# A nanobody against a hemoglobin-like protein

The target was a hemoglobin-like protein: MSGGAHEDVPLGPDNTPYDSMGGEARVRLLADTFYEVMDRNPEFQGIRALHPDDLGTSRDKFFQFLSGWLGGPQLYIQQHGHPRLRMRHAPFPIGESERDQWLGCMAEAMDEMSISGQLRTFLDARFAQVADFMRNRG

The starting binder was a nanobody, numbered here sequentially rather than by an antibody scheme: EVQLVESGGGVVQPGRSLRLSCAASGFTISDYYMHWVRQAPGKGLEWIGNINIWDQSAYNPSLKSLVTISRDDSTNTLYLQMNSLRAEDTAIYYCARDRYGLGDLQYWGKGTLVTVSS

Computed backbone of the complex, before any changes:
Amino acid sequence: MSGGAHEDVPLGPDNTPYDSMGGEARVRLLADTFYEVMDRNPEFQGIRALHPDDLGTSRDKFFQFLSGWLGGPQLYIQQHGHPRLRMRHAPFPIGESERDQWLGCMAEAMDEMSISGQLRTFLDARFAQVADFMRNRG
Amino acid sequence: EVQLVESGGGVVQPGRSLRLSCAASGFTISDYYMHWVRQAPGKGLEWIGNINIWDQSAYNPSLKSLVTISRDDSTNTLYLQMNSLRAEDTAIYYCARDRYGLGDLQYWGKGTLVTVSS
Repeated sequence: MSGGAHEDVPLGPDNTPYDSMGGEARVRLLADTFYEVMDRNPEFQGIRALHPDDLGTSRDKFFQFLSGWLGGPQLYIQQHGHPRLRMRHAPFPIGESERDQWLGCMAEAMDEMSISGQLRTFLDARFAQVADFMRNRG
Repeated sequence: EVQLVESGGGVVQPGRSLRLSCAASGFTISDYYMHWVRQAPGKGLEWIGNINIWDQSAYNPSLKSLVTISRDDSTNTLYLQMNSLRAEDTAIYYCARDRYGLGDLQYWGKGTLVTVSS
């Protein structure tokens, strides 16, 4: 499903990952699916324990961030200001286990959504870079 | 070596416009999220906006109608256009680089001072 309609157009300003994924509905589904996987799969309990019992706010903020990050509307910034300036000042213990769990959780979510092709290749690489960067801060 | 050098600051009358430049070296600015941040005297950092790797700009909602961020890839230069300047716009203005779009502003320029004085 995802990636098929845009397989011949390279990702970029004219075919952003947001566009390639199918826009708002699909990006929101990715954010929701990611947290559903985290909540239900015991392999990801380590990262689940870092979140509150009610994941509603986490889902919404993640969706808003992903929208802009993938080249769609800049929802997080418009609603909350600079998304990560605060986090630069709040140390966060991320080890190899938490990185691996996060990546595994995201991969399972993308699998459930049938995200494949050049979009999947881009997201796999980009998420790996971000997760490894977050680990090095710990 | 990654370097960011802001310029174009100075004393300007209220109601005027001013364009700041940020010359980047050691990297290609279109591969990164580039930000403008300011600090008024005695105040904390205030995020102005950014331009992302998808060539889209986003702004602090309180400043959106007053500023424009752009870049010129051929000169590797980031710009901040400010209009209808007010005394409260007096600040040191910084450009900063953010590799992943996560707001981690690891590399900063030294800043350029803008003083809006009637």

All structures and binding effects described here came from computation, not measurement.

## CDR2 and CDR1 near the target's Trp69 and Gly71

The first variant carried Q56H in CDR2, where the binder's Gln56 lay against the target's Gly71 and hydrogen-bonded to its backbone. The variant was predicted to keep about the affinity of the starting design, which remained the reference, the best design so far and the basis for each new variant. His56 made the same contacts, suggesting that one polar hydrogen-bonding side chain could stand in for the other.

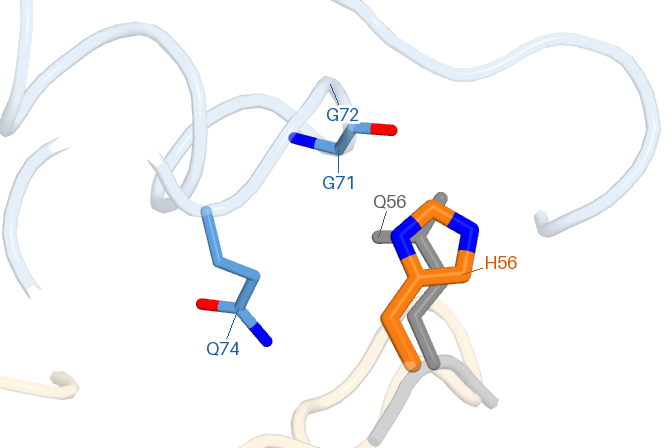
Q56H beside the target's Gly71, Gly72 and Gln74, with the old side chain in gray, the new one in orange and target residues in blue. Only one of the repeated predictions is pictured each time, with dashes for its possible hydrogen bonds; the text follows the consensus of the predictions, so the two can differ.

N52R replaced a CDR2 asparagine that only grazed the target's Gly68 and Gln74. With this mutation, the modelled binder held the target less firmly. No reliable pose emerged, so contacts could not explain the loss, although a long, charged arginine may have been hard to accommodate.

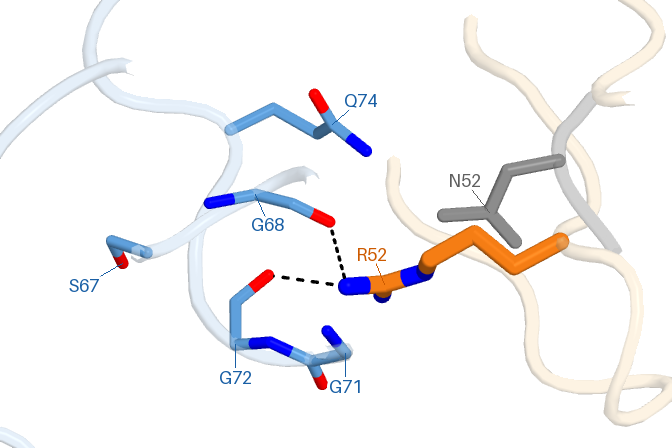
N52R near the target's Ser67, Gly68, Gly71, Gly72 and Gln74.

In CDR1, Y33W replaced a tyrosine that hydrogen-bonded to the backbone of the target's Trp69. Versus the reference, this variant was predicted to be the stronger binder, and Y33W was carried forward. Trp33 gave up the hydrogen bond and rested against Trp69 instead. Contact between the two large aromatic residues was probably worth more than a bond that water could also supply.

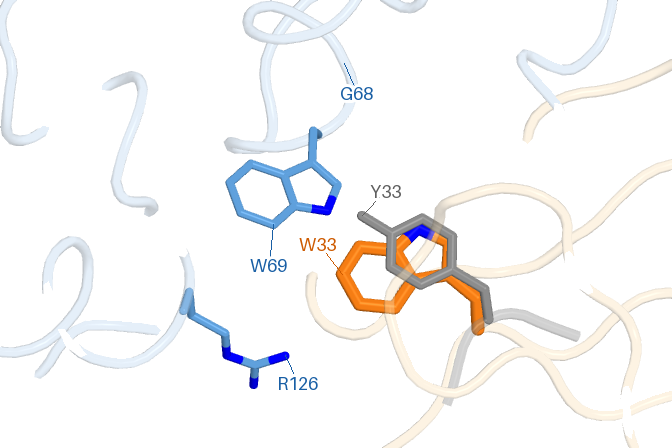
Y33W with the target's Gly68, Trp69 and Arg126.

S57T added a methyl group to a CDR2 serine that had no lasting contact with the target. The variant's computed binding roughly paralleled that of the reference, and the mutation was not kept. Thr57 also stayed clear of the target, which probably explained the indifference.

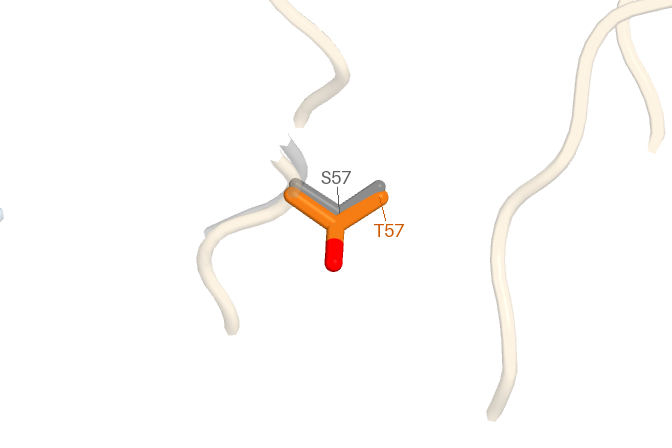
S57T, with no target residue near enough to be shown.

## The CDR3 loop and the length of CDR2

L102E put a charge into CDR3. The binder's Leu102 had nestled among the target's Phe65, Leu85, Val130 and Phe133, with a main-chain hydrogen bond to Leu85. The variant was predicted to bind less strongly than the reference. Of those partners, Glu102 kept only Phe65, and the binder's Tyr100 lost its backbone bond to the target's Trp69. New hydrogen bonds to the target's Gln74 and Gln129 formed elsewhere, but apparently could not offset placing a carboxylate at a hydrophobic patch.

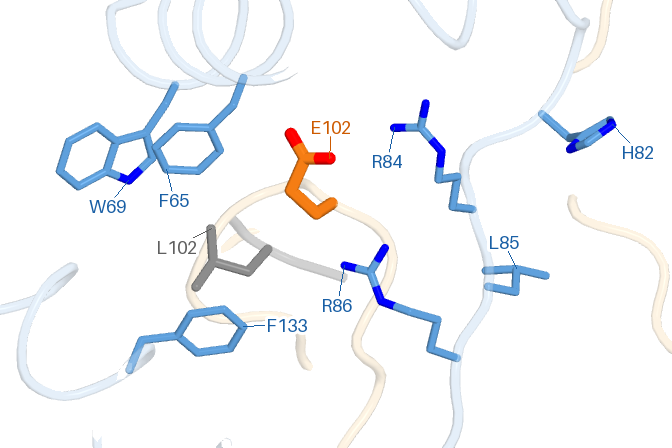
L102E among target residues including Phe65, Trp69, Leu85 and Phe133.

S57T then returned together with Y59N. The binder's Ser57 had made no stable contact, and its Tyr59 only brushed the target's Ile77. The double variant was predicted to gain affinity and became the reference. Thr57 just reached the target's Gln74 and Asn59 still only brushed Ile77, but the binder's framework residue Pro61 now settled against Ile77. Since S57T alone had changed little, Y59N or the pairing may have let this stretch of the binder sit closer.

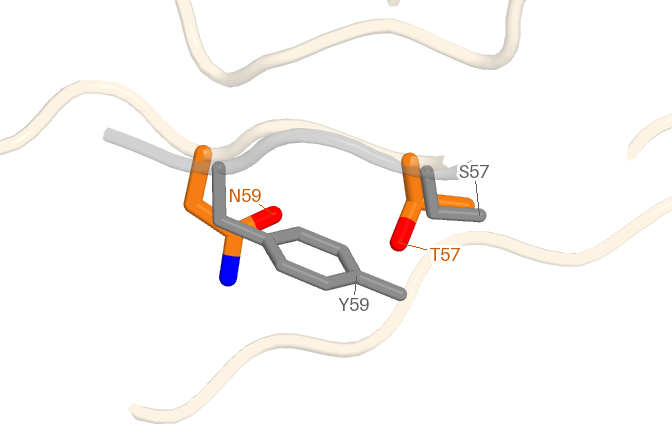
Y59N and S57T, with no target residue close enough to be drawn.

W54L and Q56S were combined in CDR2. The binder's Trp54 had spread across the target's Gly12, Thr16, Pro17, Leu70, Gly71 and Phe122 and hydrogen-bonded to the Trp69 backbone, while Gln56 bonded to the Gly71 backbone. With both mutations, the modelled binder held the target far less firmly. Leu54 kept most of the packing but lost Phe122 and the hydrogen bond, and Ser56 bonded to the target's Gly72 and Gln74 instead. Leucine lacks the reach and the NH donor of an indole, a plausible cause, though the two mutations were not separated.

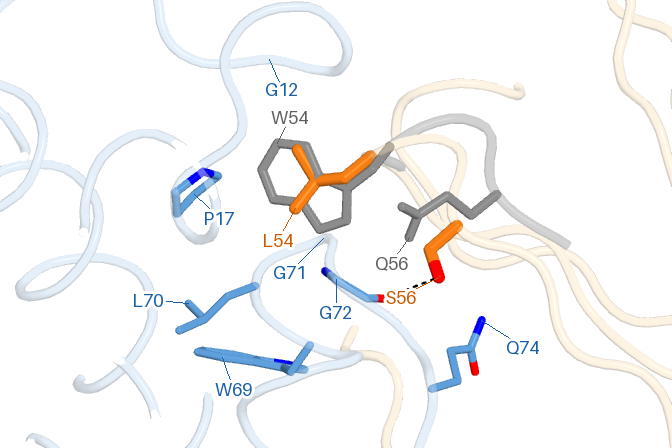
W54L and Q56S with the target's Gly12, Pro17, Trp69 to Gly72, and Gln74.

W33D was paired with A58W. The binder's Trp33 had leaned on the target's Trp69, and its Ala58 on Gln74 and Ile77. Versus the reference, the variant was predicted to be much the weaker binder. Asp33 made no lasting contact, while Trp58 lay on the target's Pro73 and Gln74 and no longer on Ile77. Losing the aromatic contact at position 33 probably hurt, but Trp58 could have contributed.

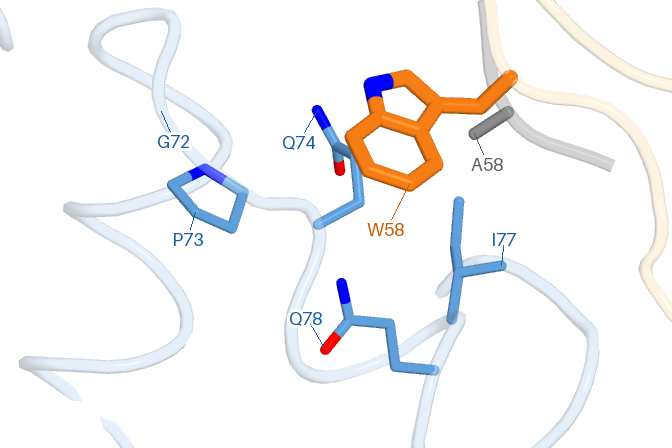
A58W beside the target's Gly72, Pro73, Gln74, Ile77 and Gln78.

A58L and G101S enlarged two small binder residues: Ala58, against the target's Gln74 and Ile77, and Gly101 in CDR3, which skimmed its Phe65 and Trp69. The variant's computed binding fell far short of the reference. Leu58 kept the same partners and Ser101 pressed on Trp69, while the binder's Pro61 left Ile77. These contacts did not explain so large a loss. The loop may have needed glycine's small size or backbone freedom, but neither mutation was tested alone.

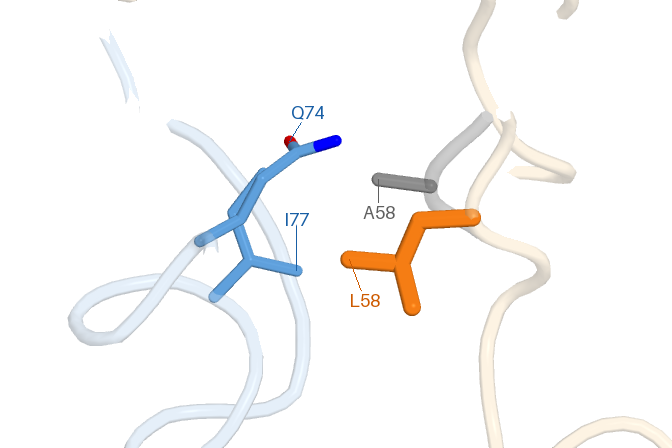
A58L with the target's Gln74 and Ile77.

## CDR3 at the target's Phe65, Leu85 and Phe133

L102P replaced the binder leucine that sat among the target's Phe65, Leu85, Val130 and Phe133 and, in this reference, made main-chain hydrogen bonds with Arg84 and Leu85. The variant was predicted to bind far less strongly. Pro102 retained only a glancing contact with Phe65. Proline has no backbone NH and restricts the chain, so it probably disrupted the backbone pairing as well as the hydrophobic fit.

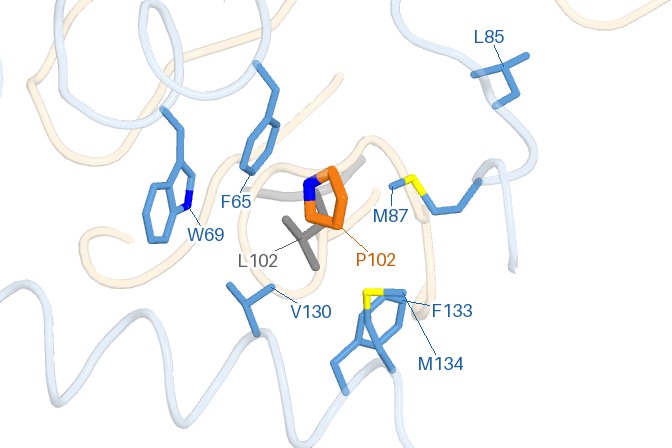
L102P among target residues including Phe65, Leu85, Val130, Phe133 and Met134.

L102Y exchanged the same leucine, with the same partners, for an aromatic residue. This variant was expected to lose a great deal of affinity. Tyr102 still met the target's Phe65, Val130 and Phe133, but lost its packing against Leu85 and the main-chain bonds. The site seemed to require a shape that let the backbones meet, beyond simply a nonpolar surface.

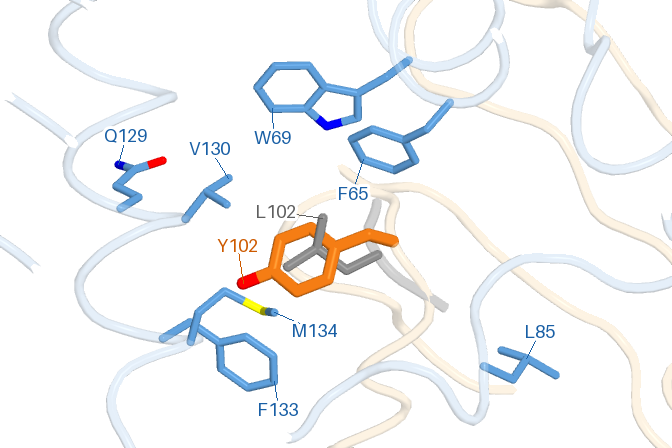
L102Y with target residues including Phe65, Trp69, Leu85, Val130 and Phe133.

G101Y and D104G altered CDR3 on either side of that leucine. The binder's Gly101 had lightly touched the target's Phe65 and Trp69, while Asp104 lay against its Arg86 and Phe133 and hydrogen-bonded to the Arg86 backbone. With these mutations, the binder was predicted to hold the target far less firmly. It could not be placed with confidence, so crowding at position 101 and loss of the aspartate's bond remained conjectures.

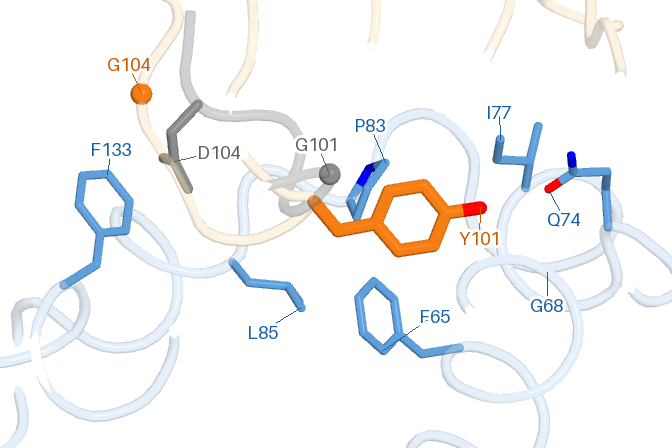
G101Y and D104G laid onto the earlier design's pose, near target residues including Phe65, Pro83, Leu85 and Phe133.

## The rim of the interface and the flanks of CDR3

I53Y and Q106Y placed tyrosines at two marginal positions. The binder's Ile53 had scarcely reached the target's Pro13 and Arg126, and its Gln106 only grazed Phe133. Versus the reference, the variant was computed to be by far the weaker binder. Tyr53 hydrogen-bonded to Arg126 and Tyr106 lay on Phe133, but the binder's Asp55 and Pro61 parted from the target's Pro13 and Ile77, respectively. The new contacts may have come at the expense of the overall fit, though the size of the loss was unexplained.

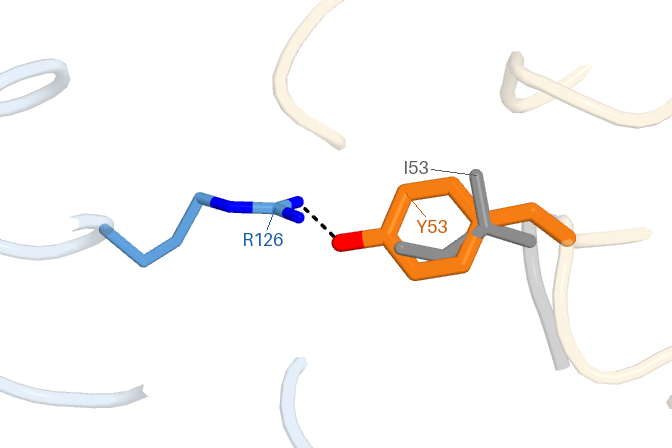
I53Y beside the target's Arg126.

H35N in CDR1 was combined with A58Y. The binder's His35 had made slight contact with the target's His82, and its Ala58 rested on Gln74 and Ile77. The variant's predicted binding about matched the reference, which stayed in place. Asn35 remained marginal, while Tyr58 added the target's Gln78 and the binder's Pro61 lost Ile77, changes that may have cancelled. Position 58 could thus accept a large ring, at least alongside H35N, so bulk alone was an unlikely explanation for the earlier losses involving it.

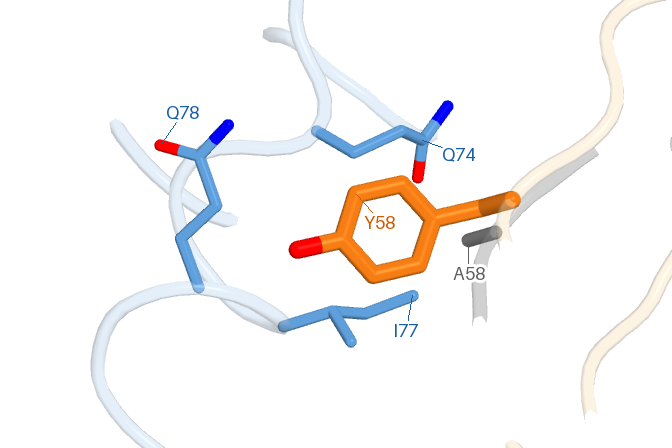
A58Y with the target's Gln74, Ile77 and Gln78.

Q56L and G103D changed two hydrogen-bonding binder residues. Gln56 had bonded to the backbone of the target's Gly71, and the Gly103 backbone to its His82. In the model, this variant bound far less strongly than the reference. Leu56 still lay on Gly71 and Asp103 met the target's Pro83, but both bonds were gone. A leucine side chain cannot hydrogen-bond, and aspartate may have reshaped the loop, so either mutation could have been responsible.

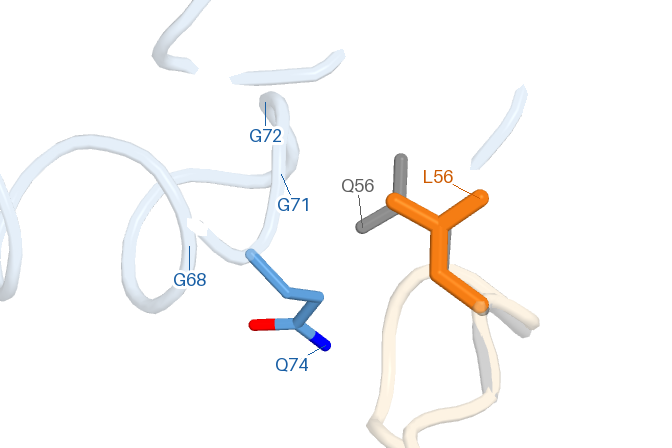
Q56L near the target's Gly68, Gly71, Gly72 and Gln74.

R99D reversed the charge of a CDR3 residue that had no persistent contact with the target. The variant was predicted to gain affinity and became the reference. Asp99 only brushed the target's Arg126, but the binder's Asp104 gained contact with the target's Arg84 and a bond to its Leu85 backbone, and the binder's Gln56 bonded to Gln74. A negative charge probably suited this arginine-bearing surface better and may have helped CDR3 settle.

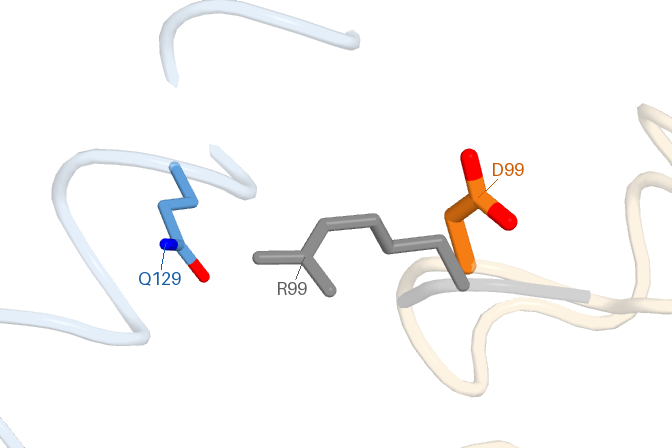
R99D with the target's Gln129.

G101W and Q106I introduced hydrophobic side chains into CDR3. The binder's Gly101 had skimmed the target's Phe65 and Trp69, and its Gln106 had skimmed Phe133. With the pair, the modelled binder held the target far less firmly. Trp101 lay against the target's Trp69 and Val130, Ile106 made no stable contact, and the pose shifted. The binder's Trp47 and Gln56 lost their respective hydrogen bonds to the target's His82 and Gln74. The indole may have displaced the binder to make room, although its effect was not isolated.

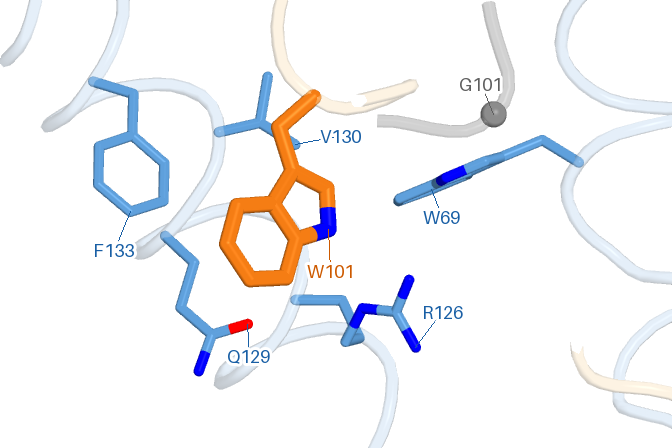
G101W, with the old binder laid onto the new pose, near the target's Trp69, Arg126, Gln129, Val130 and Phe133.

## The whole interface

The best design carried Y33W, S57T, Y59N and R99D. It had a confidently modelled interface and was predicted to bind far better than the starting nanobody.

Its sequence was: EVQLVESGGGVVQPGRSLRLSCAASGFTISDYWMHWVRQAPGKGLEWIGNINIWDQTANNPSLKSLVTISRDDSTNTLYLQMNSLRAEDTAIYYCARDDYGLGDLQYWGKGTLVTVSS

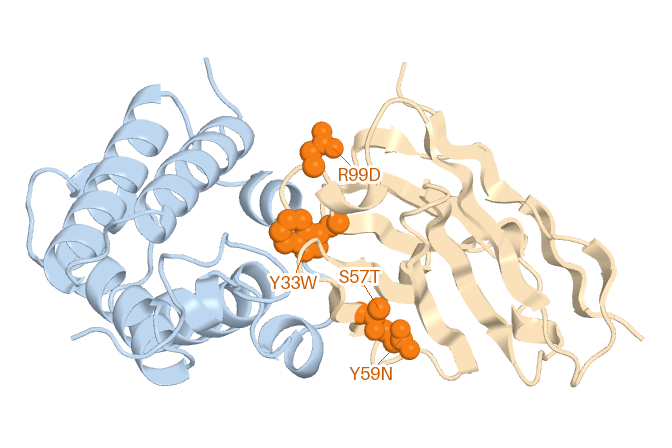
The final complex, with the target in pale blue, the binder in pale orange and side chains that differ from the start as orange spheres.

The predictions favored a binder with well-fitted hydrophobic anchors: tryptophan at 33 against the target's Trp69, tryptophan at 54 across its Pro17, Leu70 and Phe122, and leucine at 102 among its Phe65, Leu85, Val130 and Phe133. The binder's Trp47 and Tyr100 also carried contacts but were never varied. Around these anchors, the favored designs had a hydrogen-bonding side chain at 56, aspartate at 104 to engage the target's backbone from Leu85 to Met87, aspartate rather than arginine at 99, and Thr57 together with Asn59.

The predictions disfavored glutamate, proline or tyrosine at binder position 102, and arginine at 52. Every variant that replaced the binder's Gly101 or Gly103 fared far worse, although that evidence, like that for Trp54 and Asp104, came only from paired mutations. Larger side chains at 53, 58 and 106 brought no predicted gain in the combinations tried, even when they made new contacts.